# Mutating a nanobody against a Ruegeria ACT domain-containing protein

The target, an ACT domain-containing protein from Ruegeria (possibly one domain of it): MNDPVFETKAMIAGMRPAIQPGEFAFVIWPKDKVWPKGTRASIVEAEGLSLVVPIDAAPSDALAMRCITLQVHSSLEGVGLMAAVSDTLAKSGIPANVIAGYHHDHVFVPTHQAQSALDLLMTLQQSAME

The starting nanobody binder, numbered sequentially along the chain: QVQLQESGGGLVQAGGSLRLSCAASGFTDDIDVMGWYRQAPGKEREFVAAIKLSGTTYYADSVKGRFTISRDNAKNTVYLQMNSLKPEDTAVYYCAAFSLDEDKVDLYWGQGTQVTVSS

Backbone model:
């Protein structure tokens, strides 16, 4: 069995972050309204339905975000990958909003910090490589 | 306590050169990657160059051929030789250090040093 530290380092080394086209926003959405085309995620909360939608479907004052996909396969039982990613971004003042997909993790960051976030995650990946 | 101390910034004419240094202290483990980022007013902090403990280097496209990163592992010090400087290189340059151990990744920033390139 792999030690969690080694498994985490291997996942970081292989994560190959990739910025996805387009801009998105986290919004509250009326539950009886048709979802915008291109909606990336949904979650039901006590206050209502939250969606991650293309920016053109969001209010004009919404925070525009870019999606960085970690191309390593997601593990719901994995430890450490999202902690390392989130800690790296937090230490640079970059808010990270993570959505775990069945196949990959997706990190949403403000558009004005997206290239900086991508650069930091690439450097983090390099630090884990032998 | 962990500390990164930059030096070597200043004012220089376009076409000139500067050499930045960043000395790291207080680290208990090896520093896996040391590097430089920069931030101009109104812009996001961007990657400039990085060097691994092994000596492998990485550069942003905008600085390739003009900047050279090196490190002295015995002194835990990273250097950035900046040649053929352009006004668009004007920014605060930040030293960064990535240190991985068994349980976590640590990213540390220096306080920054101003580089100003006049035309």
């Amino acid at each position: 069995m792999n030690d969690p530290v080694f498994e985490t380092k291997a996942m970081i080394a292989g994560m190959r972050p990739a910025i996805q086209p387009g801009e998105f926003a986290f919004v509250i959405w009326p539950k009886d309204k048709v979802w915008p085309k291109g909606t990336r995620a949904s979650i039901v909360e006590a206050e209502g339905l939250s969606l991650v939608v293309p920016i053109d479907a969001a209010p004009s004052d919404a925070l525009a975000m870019r999606c960085i996909t970690l191309q390593v396969h997601s593990s719901l039982e994995g430890v450490g990958l999202m902690a390392a990613v989130s800690d790296t971004l937090a230490k640079s003042g970059i808010p990270a909003n993570v959505i775990a997909g069945y196949h990959h993790d997706h990190v949403f960051v403000p558009t004005h910090q997206a290239q900086s976030a991508l650069d930091l995650l690439m450097t983090l990946q390099q630090s884990a490589m032998e | 306590q962990v500390q990164l101390q930059e030096s070597g910034g200043g004012l220089v004419q376009a076409g000139g050169s500067l050499r930045l240094s960043c000395a790291a202290s207080g680290f208990t483990d090896d520093i896996d990657v040391m590097g430089w980022y920069r931030q101009a007013p109104g812009k996001e902090r961007e990657f400039v160059a990085a060097i691994k403990l092994s000596g492998t280097t990485y550069y942003a496209d905008s600085v390739k051929g003009r900047f050279t990163i090196s490190r002295d592992n015995a002194k835990n010090t990273v250097y950035l030789q900046m040649n053929s400087l352009k006004p668009e290189d004007t920014a605060v340059y930040y030293c960064a250090a990535f240190s991985l151990d068994e349980d976590k990744v640590d990213l540390y920033w220096g306080q920054g040093t101003q580089v100003t390139v006049s035309s």

Every structure and every effect on binding described here comes from computation, not from experiment.

## Design 1: D32→K

The binder's D32, in CDR1, rests against target S127. After D32→K, does predicted binding go down?

Result: No, it goes up, and this becomes the working design. K32 still touches S127, and binder V33 gains contact with target T123 and Q126, although binder Y37, E44 and K52 lose hydrogen bonds to the target backbone. Removing a negative charge near the target's acidic end, E130, may be what helps.

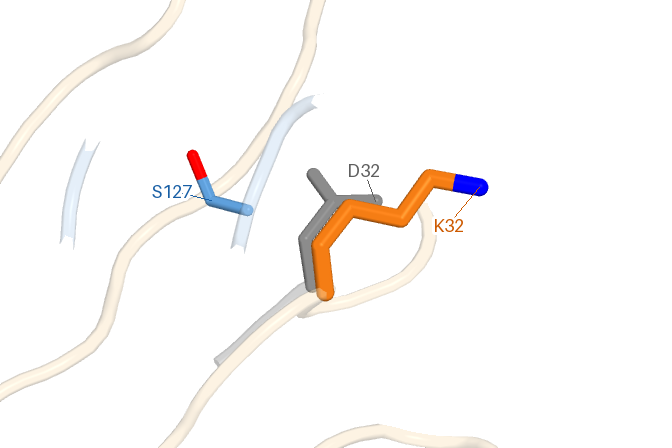
D32→K beside target S127, with the old side chain gray, the new one orange and the target's residues blue. Here and below, any dashes link polar atoms that lie close in one sampled model; the description keeps to bonds found in a majority of the models.

## Design 2: L100→E + V105→I

In the binder's CDR3, L100 touches target K9 and V105 touches target L124. Would L100→E + V105→I strengthen the binder's grip?

Result: Yes, predicted binding strengthens, and both mutations are carried forward. E100 forms a salt bridge with target K9, I105 reaches target S127 and A128 as well as L124, and binder E44 gains a hydrogen bond to target Q113. Charge pairing and fuller packing could both contribute, but this design does not separate them.

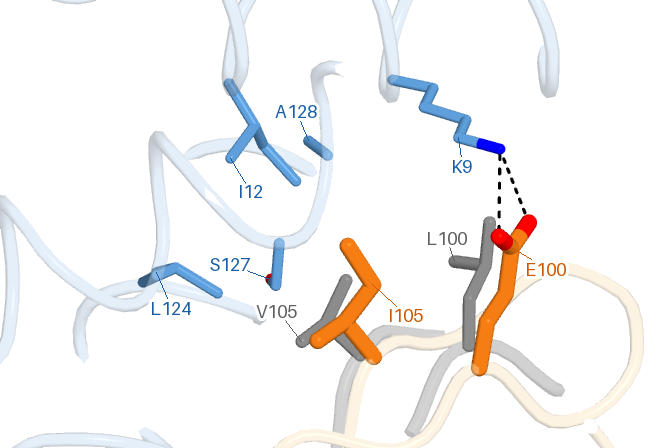
L100→E + V105→I among target K9, I12, L124, S127 and A128.

## Design 3: F98→Q + D103→L

Also in CDR3, binder F98 lies against T123, L124 and S127 on a target helix, while binder D103 touches target V5. Where does F98→Q + D103→L belong: stronger binder, weaker binder or no change?

Result: A far weaker binder by prediction, so the working design stays. No reliable bound arrangement emerges. Replacing an aromatic ring with a polar amide plausibly undermines packing on the helix, though D103→L may share the blame.

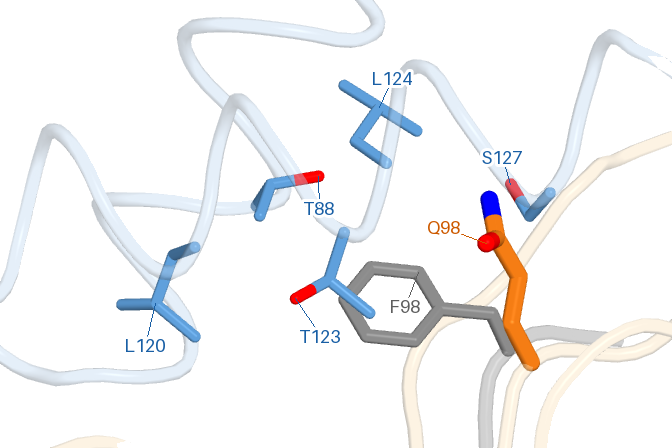
F98→Q overlaid on the working design's pose, near target T123, L124 and S127.

## Design 4: V33→L + K104→S

Binder V33, in CDR1, contacts target T123, Q126 and S127, while K104 in CDR3 has no steady partner. Is V33→L + K104→S a gain or a loss for binding?

Result: A predicted gain, and both mutations join the working design. L33 touches the same residues, and S104 grazes target T8, K9, I12 and A84. Binder K52 gains a hydrogen bond to the backbone of target Q126, and binder I105 shifts from target S127 to K9. Binder E44 loses its bond to target Q113, and binder D103 leaves target V5. Leucine may fill its space better, or removing a lysine near target K9 may ease repulsion.

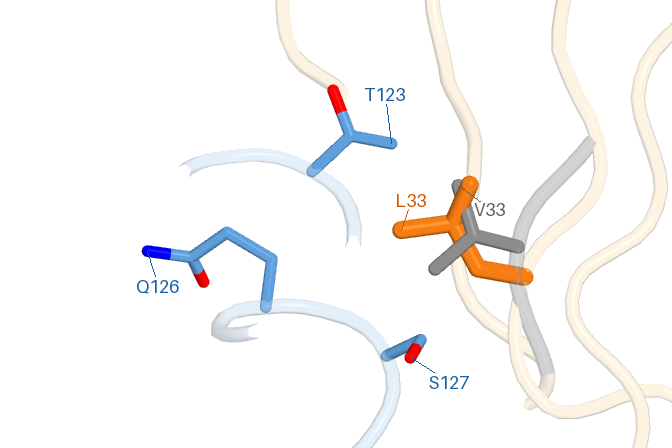
V33→L beside target T123, Q126 and S127.

## Design 5: Y58→W

Binder Y58, in CDR2, leans on target Q126 and hydrogen-bonds to it. Is binding lower or higher after Y58→W?

Result: Neither; predicted binding is essentially the same, and Y58 stays. Tryptophan keeps the packing but loses the hydrogen bond, which suggests that this bond adds little.

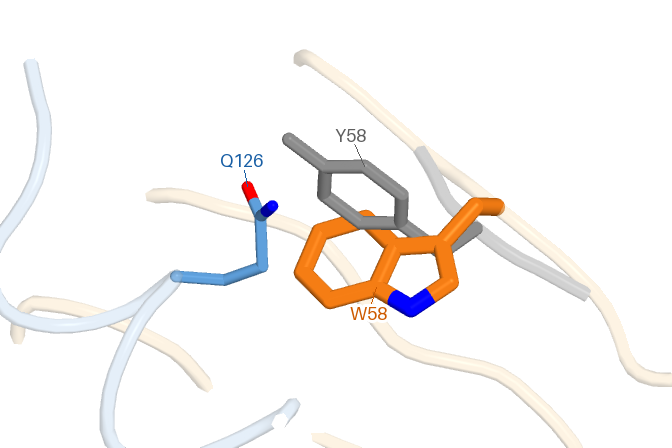
Y58→W beside target Q126.

## Design 6: L33→I + E100→I

Binder L33 sits against target T123, Q126 and S127, and binder E100 pairs with the charge of target K9. After L33→I + E100→I, does binding go down?

Result: Yes, predicted binding falls sharply, and neither mutation is kept. I33 retains the same partners, while I100 touches target K9 without a salt bridge. Binder Y37 loses a hydrogen bond to the backbone of target D119, and binder D106 gains a salt bridge with target K91. The lost pairing with K9 is a likely cost, and isoleucine's branching near the backbone may also fit position 33 poorly.

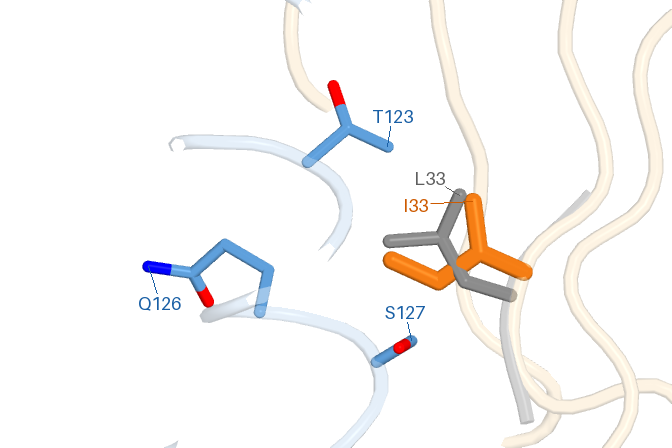
L33→I beside target T123, Q126 and S127.

## Design 7: D103→S

Binder D103 makes a backbone-to-backbone hydrogen bond with target K9. Would D103→S tighten the grip?

Result: No, modelled binding stays roughly where it is, and D103 remains. S103 only brushes target T8 and K9, while the backbone of binder D101 picks up a hydrogen bond to K9. The loop appears to trade one backbone contact for another.

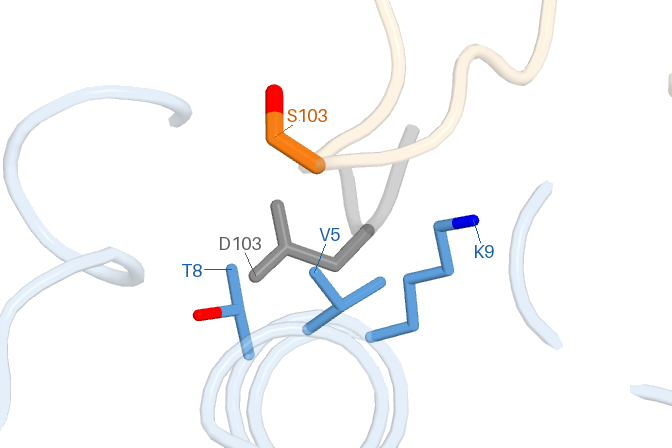
D103→S near target V5, T8 and K9.

## Design 8: L33→D + I105→V

Binder L33 covers target T123, Q126 and S127, and binder I105 sits among target K9, L124 and A128. Does L33→D + I105→V count as a stronger binder, a weaker binder or no change?

Result: A much weaker binder in the prediction, and it is set aside. The complex is too uncertain to show new contacts. Aspartate puts a charge where leucine packs, and valine shortens a nonpolar contact, so either could be responsible.

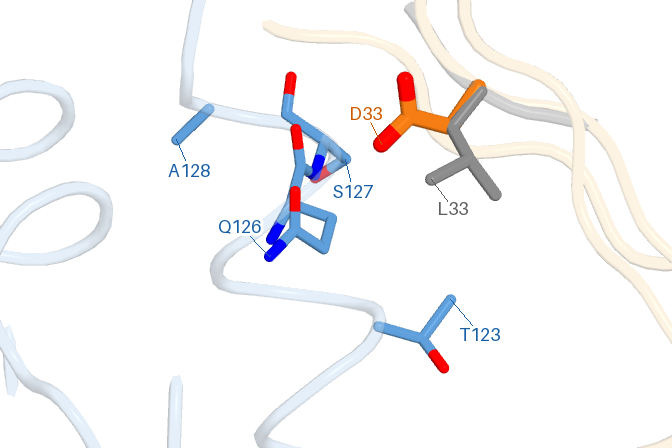
L33→D overlaid on the working design's pose, near target T123, Q126, S127 and A128.

## Design 9: I105→R

Binder I105 spans two target helices, touching K9 on one and L124 and A128 on the other. Is I105→R a gain or a loss?

Result: A large predicted loss, with no dependable placement of the binder, so I105 stays. Arginine is probably too long and polar for this largely nonpolar spot, and it would bring a positive charge close to target K9.

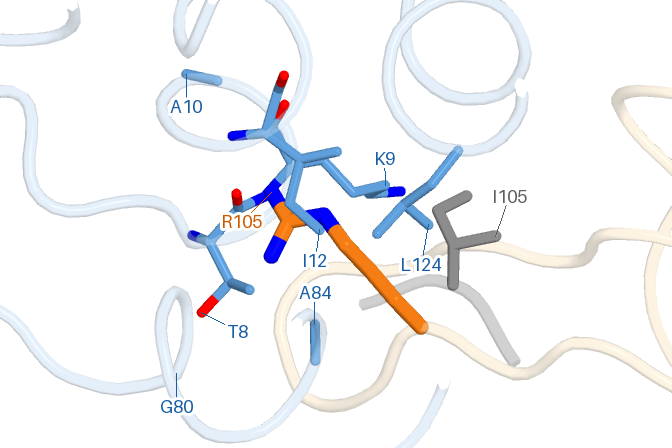
I105→R overlaid on the working design's pose, near target K9, I12, A84 and L124.

## Design 10: S104→T

Binder S104 makes only glancing contact with target T8, K9, I12 and A84. Is binding lower or higher after S104→T?

Result: Neither; computed binding is about the same, and S104 is retained. Threonine skims the same residues, so its extra methyl group apparently finds little to press against.

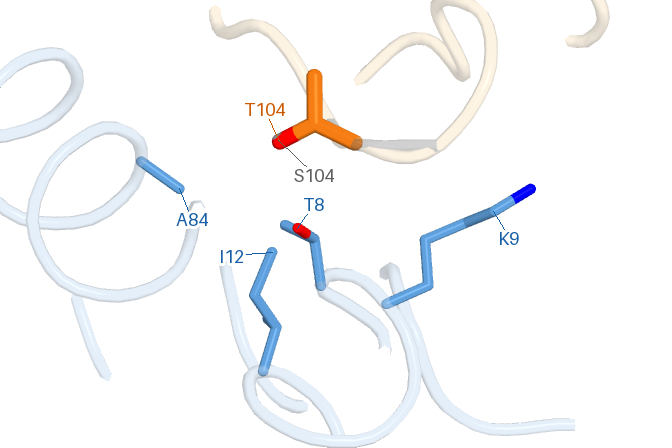
S104→T near target T8, K9, I12 and A84.

## Design 11: F98→P + D103→E

The ring of binder F98 meets target T123, L124 and S127, and the backbone of binder D103 bonds to that of target K9. After F98→P + D103→E, does binding go down?

Result: Yes, it is predicted to drop steeply, and the working design is unchanged. The binder finds no convincing position on the target. Proline removes the ring and could distort the base of CDR3, which seems more disruptive than lengthening an acidic side chain, but the mutations are not separated here.

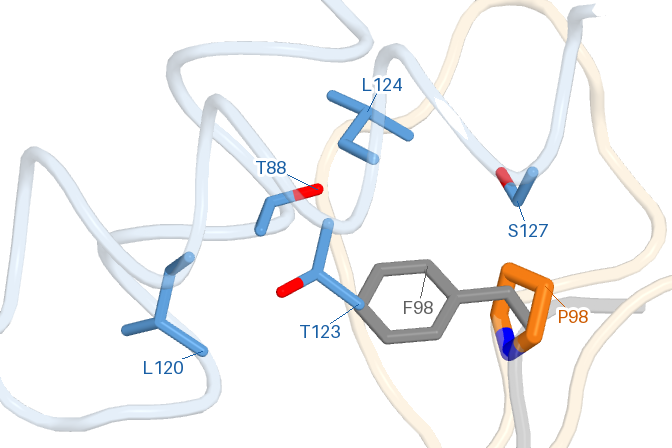
F98→P overlaid on the working design's pose, near target T123, L124 and S127.

## Design 12: F98→H + S104→N

Binder F98 presses on target T123, L124 and S127, while binder S104 lightly meets target T8, K9, I12 and A84. Would F98→H + S104→N strengthen the grip?

Result: No, the predicted grip weakens, and both mutations are dropped. H98 keeps the same partners and N104 remains peripheral, while binder K52 loses its bond to the backbone of target Q126. Histidine's smaller, more polar ring may be an incomplete substitute for phenylalanine, though asparagine could also contribute.

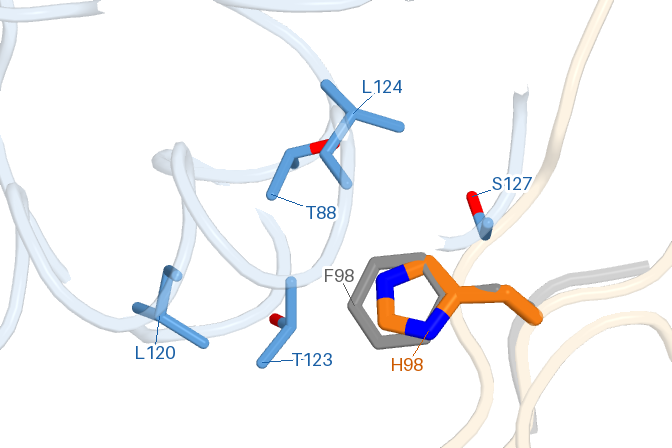
F98→H near target T88, L120, T123, L124 and S127.

## Design 13: Y58→S

Binder Y58 offers target Q126 both a ring and a hydrogen bond. Which describes Y58→S: stronger binder, weaker binder or no change?

Result: No appreciable change is predicted, and Y58 stays. S58 has no steady target contact, and binder K52 loses its bond to the backbone of target Q126. With tryptophan and serine both tolerated, position 58 seems to carry little of the interface.

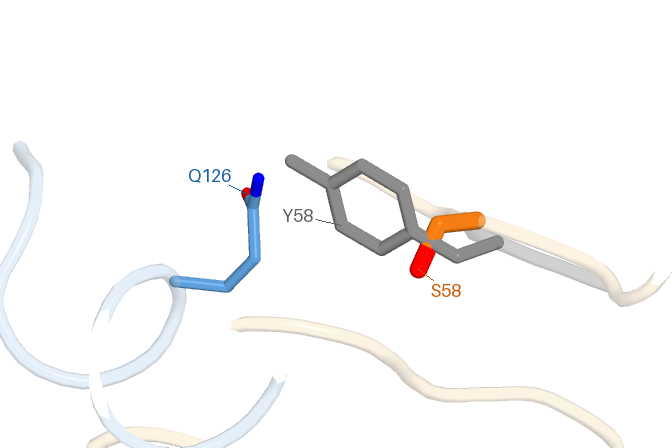
Y58→S beside target Q126.

## Design 14: D29→F + K32→R

In the binder's CDR1, D29 makes no lasting contact and K32 touches target S127. Is D29→F + K32→R a gain or a loss?

Result: Seemingly neither; the prediction is a wash, and the pair is not adopted. F29 also finds no partner. R32 hydrogen-bonds to the backbone of target S127 and A128 and touches A128, but it approaches the positive charge of target K9. Repulsion may offset the new bonds.

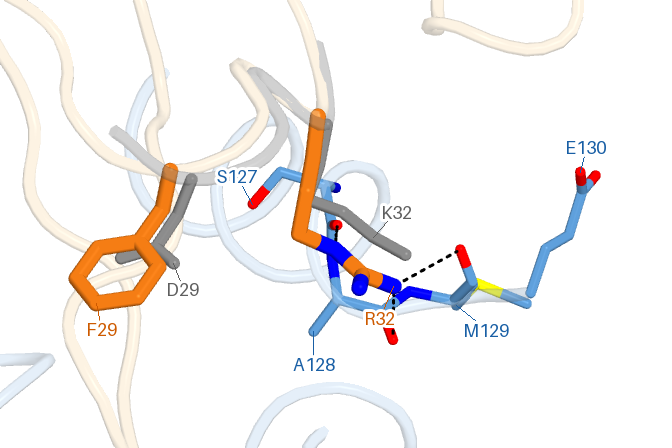
D29→F + K32→R, with target S127, A128, M129 and E130.

## Design 15: K52→W + D103→H

Binder K52, in CDR2, lies against target Q126 and hydrogen-bonds to its side chain and backbone. Binder D103 shares a backbone bond with target K9. Is binding lower or higher after K52→W + D103→H?

Result: Far lower, as modelled, so neither mutation is kept. No trustworthy complex is available to inspect. Bulky tryptophan may crowd the end of the target helix and lose lysine's bonds, but an effect of histidine cannot be excluded.

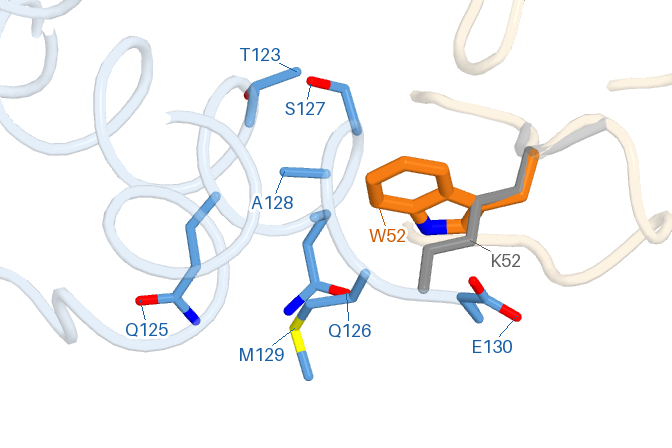
K52→W overlaid on the working design's pose, near target Q126, S127 and M129.

## Design 16: F98→V

Binder F98 lies across target T123, L124 and S127. After F98→V, does binding go down?

Result: Yes, predicted binding falls a long way, with no well-defined complex, and F98 stays. This mutation isolates position 98. Valine is nonpolar too, so the site probably needs the size and flat shape of phenylalanine as well as its hydrophobicity.

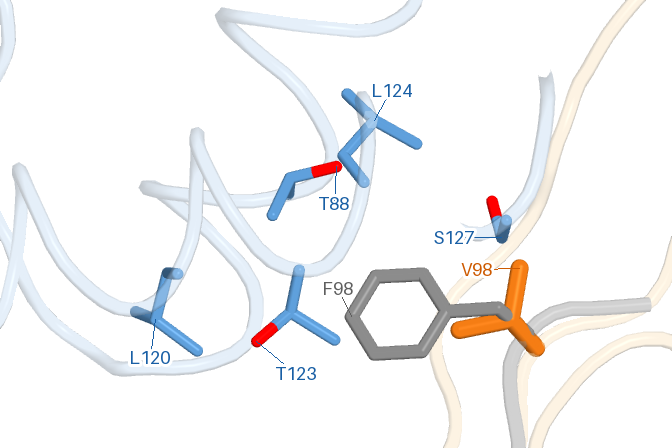
F98→V near target T88, L120, T123, L124 and S127.

## Design 17: K32→S

Binder K32 rests on target S127. Would K32→S strengthen the grip?

Result: No, predicted binding stays about level, and K32 remains. S32 hydrogen-bonds to the backbone of target S127. Binder K52 gains a bond to the backbone of target M129, while it and binder Y58 lose bonds to the side chain of target Q126. Since serine does about as well as lysine, the gain in design 1 likely comes from removing aspartate.

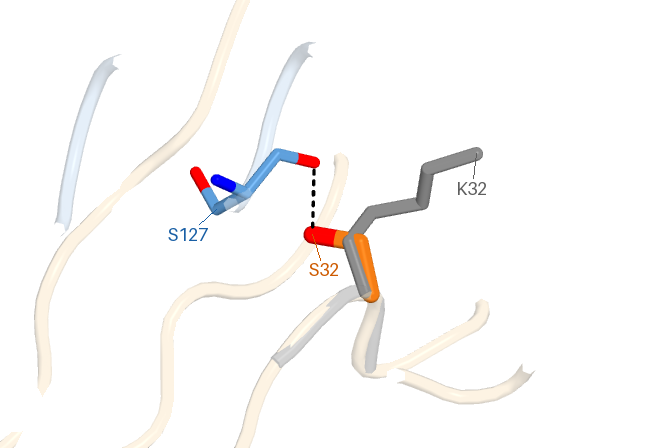
K32→S beside target S127.

## Design 18: E100→I

Binder E100 forms a salt bridge with target K9. Is binding lower or higher after E100→I?

Result: Lower, by prediction, so E100 stays. I100 touches K9 but cannot pair with its charge, and a new salt bridge from binder D106 to target K91 apparently fails to compensate. The loss is smaller than in design 6, suggesting that L33→I adds its own cost there, although its unchanged partners do not explain why.

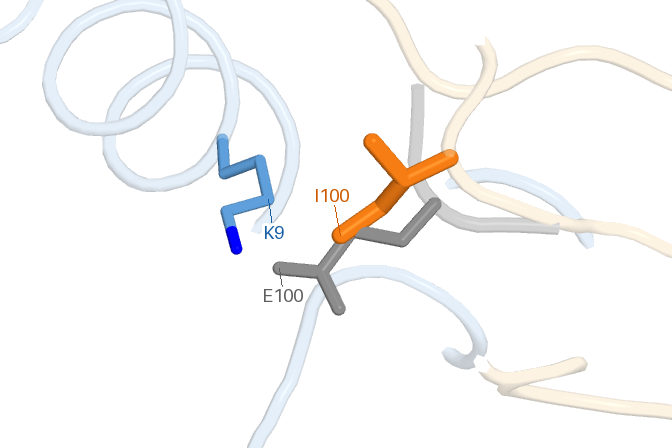
E100→I beside target K9.

## What does this target want from a binder?

The best design is design 4, which carries D32→K + V33→L + L100→E + K104→S + V105→I. It is predicted to bind far better than the starting nanobody, with a confidently modelled interface.

Its sequence: QVQLQESGGGLVQAGGSLRLSCAASGFTDDIKLMGWYRQAPGKEREFVAAIKLSGTTYYADSVKGRFTISRDNAKNTVYLQMNSLKPEDTAVYYCAAFSEDEDSIDLYWGQGTQVTVSS

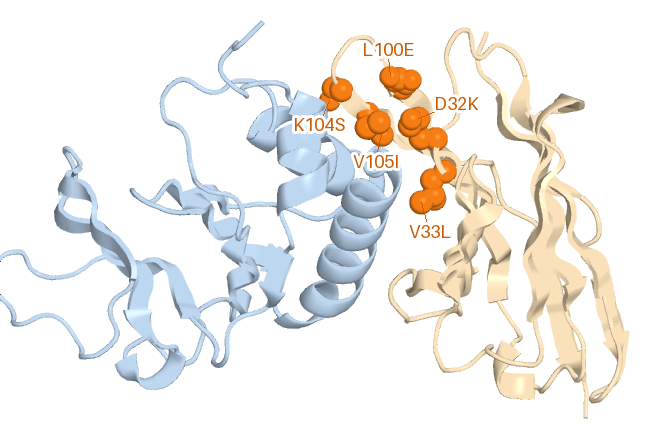
The whole final complex, with the target pale blue, the binder pale orange and side chains that differ from the start as orange spheres.

The predictions favor well-fitted nonpolar side chains against the target helix from T123 to A128, and a negative charge facing target K9. On the binder, that means phenylalanine at 98, isoleucine at 105 and glutamate at 100, each supported by a single mutation that lowers predicted binding. Leucine at 33 also looks favored, and lysine at 52 seems worth keeping, though both are tested only in paired mutations.

The binder's framework residues Y37, E44, R45, F47 and W109, with L107 in CDR3, contact the target around K91, S92 and H112 to L120. None is mutated, so their importance is untested. Binder positions 58, 103 and 104 tolerate the single mutations tried, and 32 accepts lysine, serine or, alongside D29→F, arginine.

The predictions argue against aspartate at binder position 32, a smaller or more polar residue at 98, a nonpolar replacement for glutamate at 100, and a long, positively charged side chain at 105.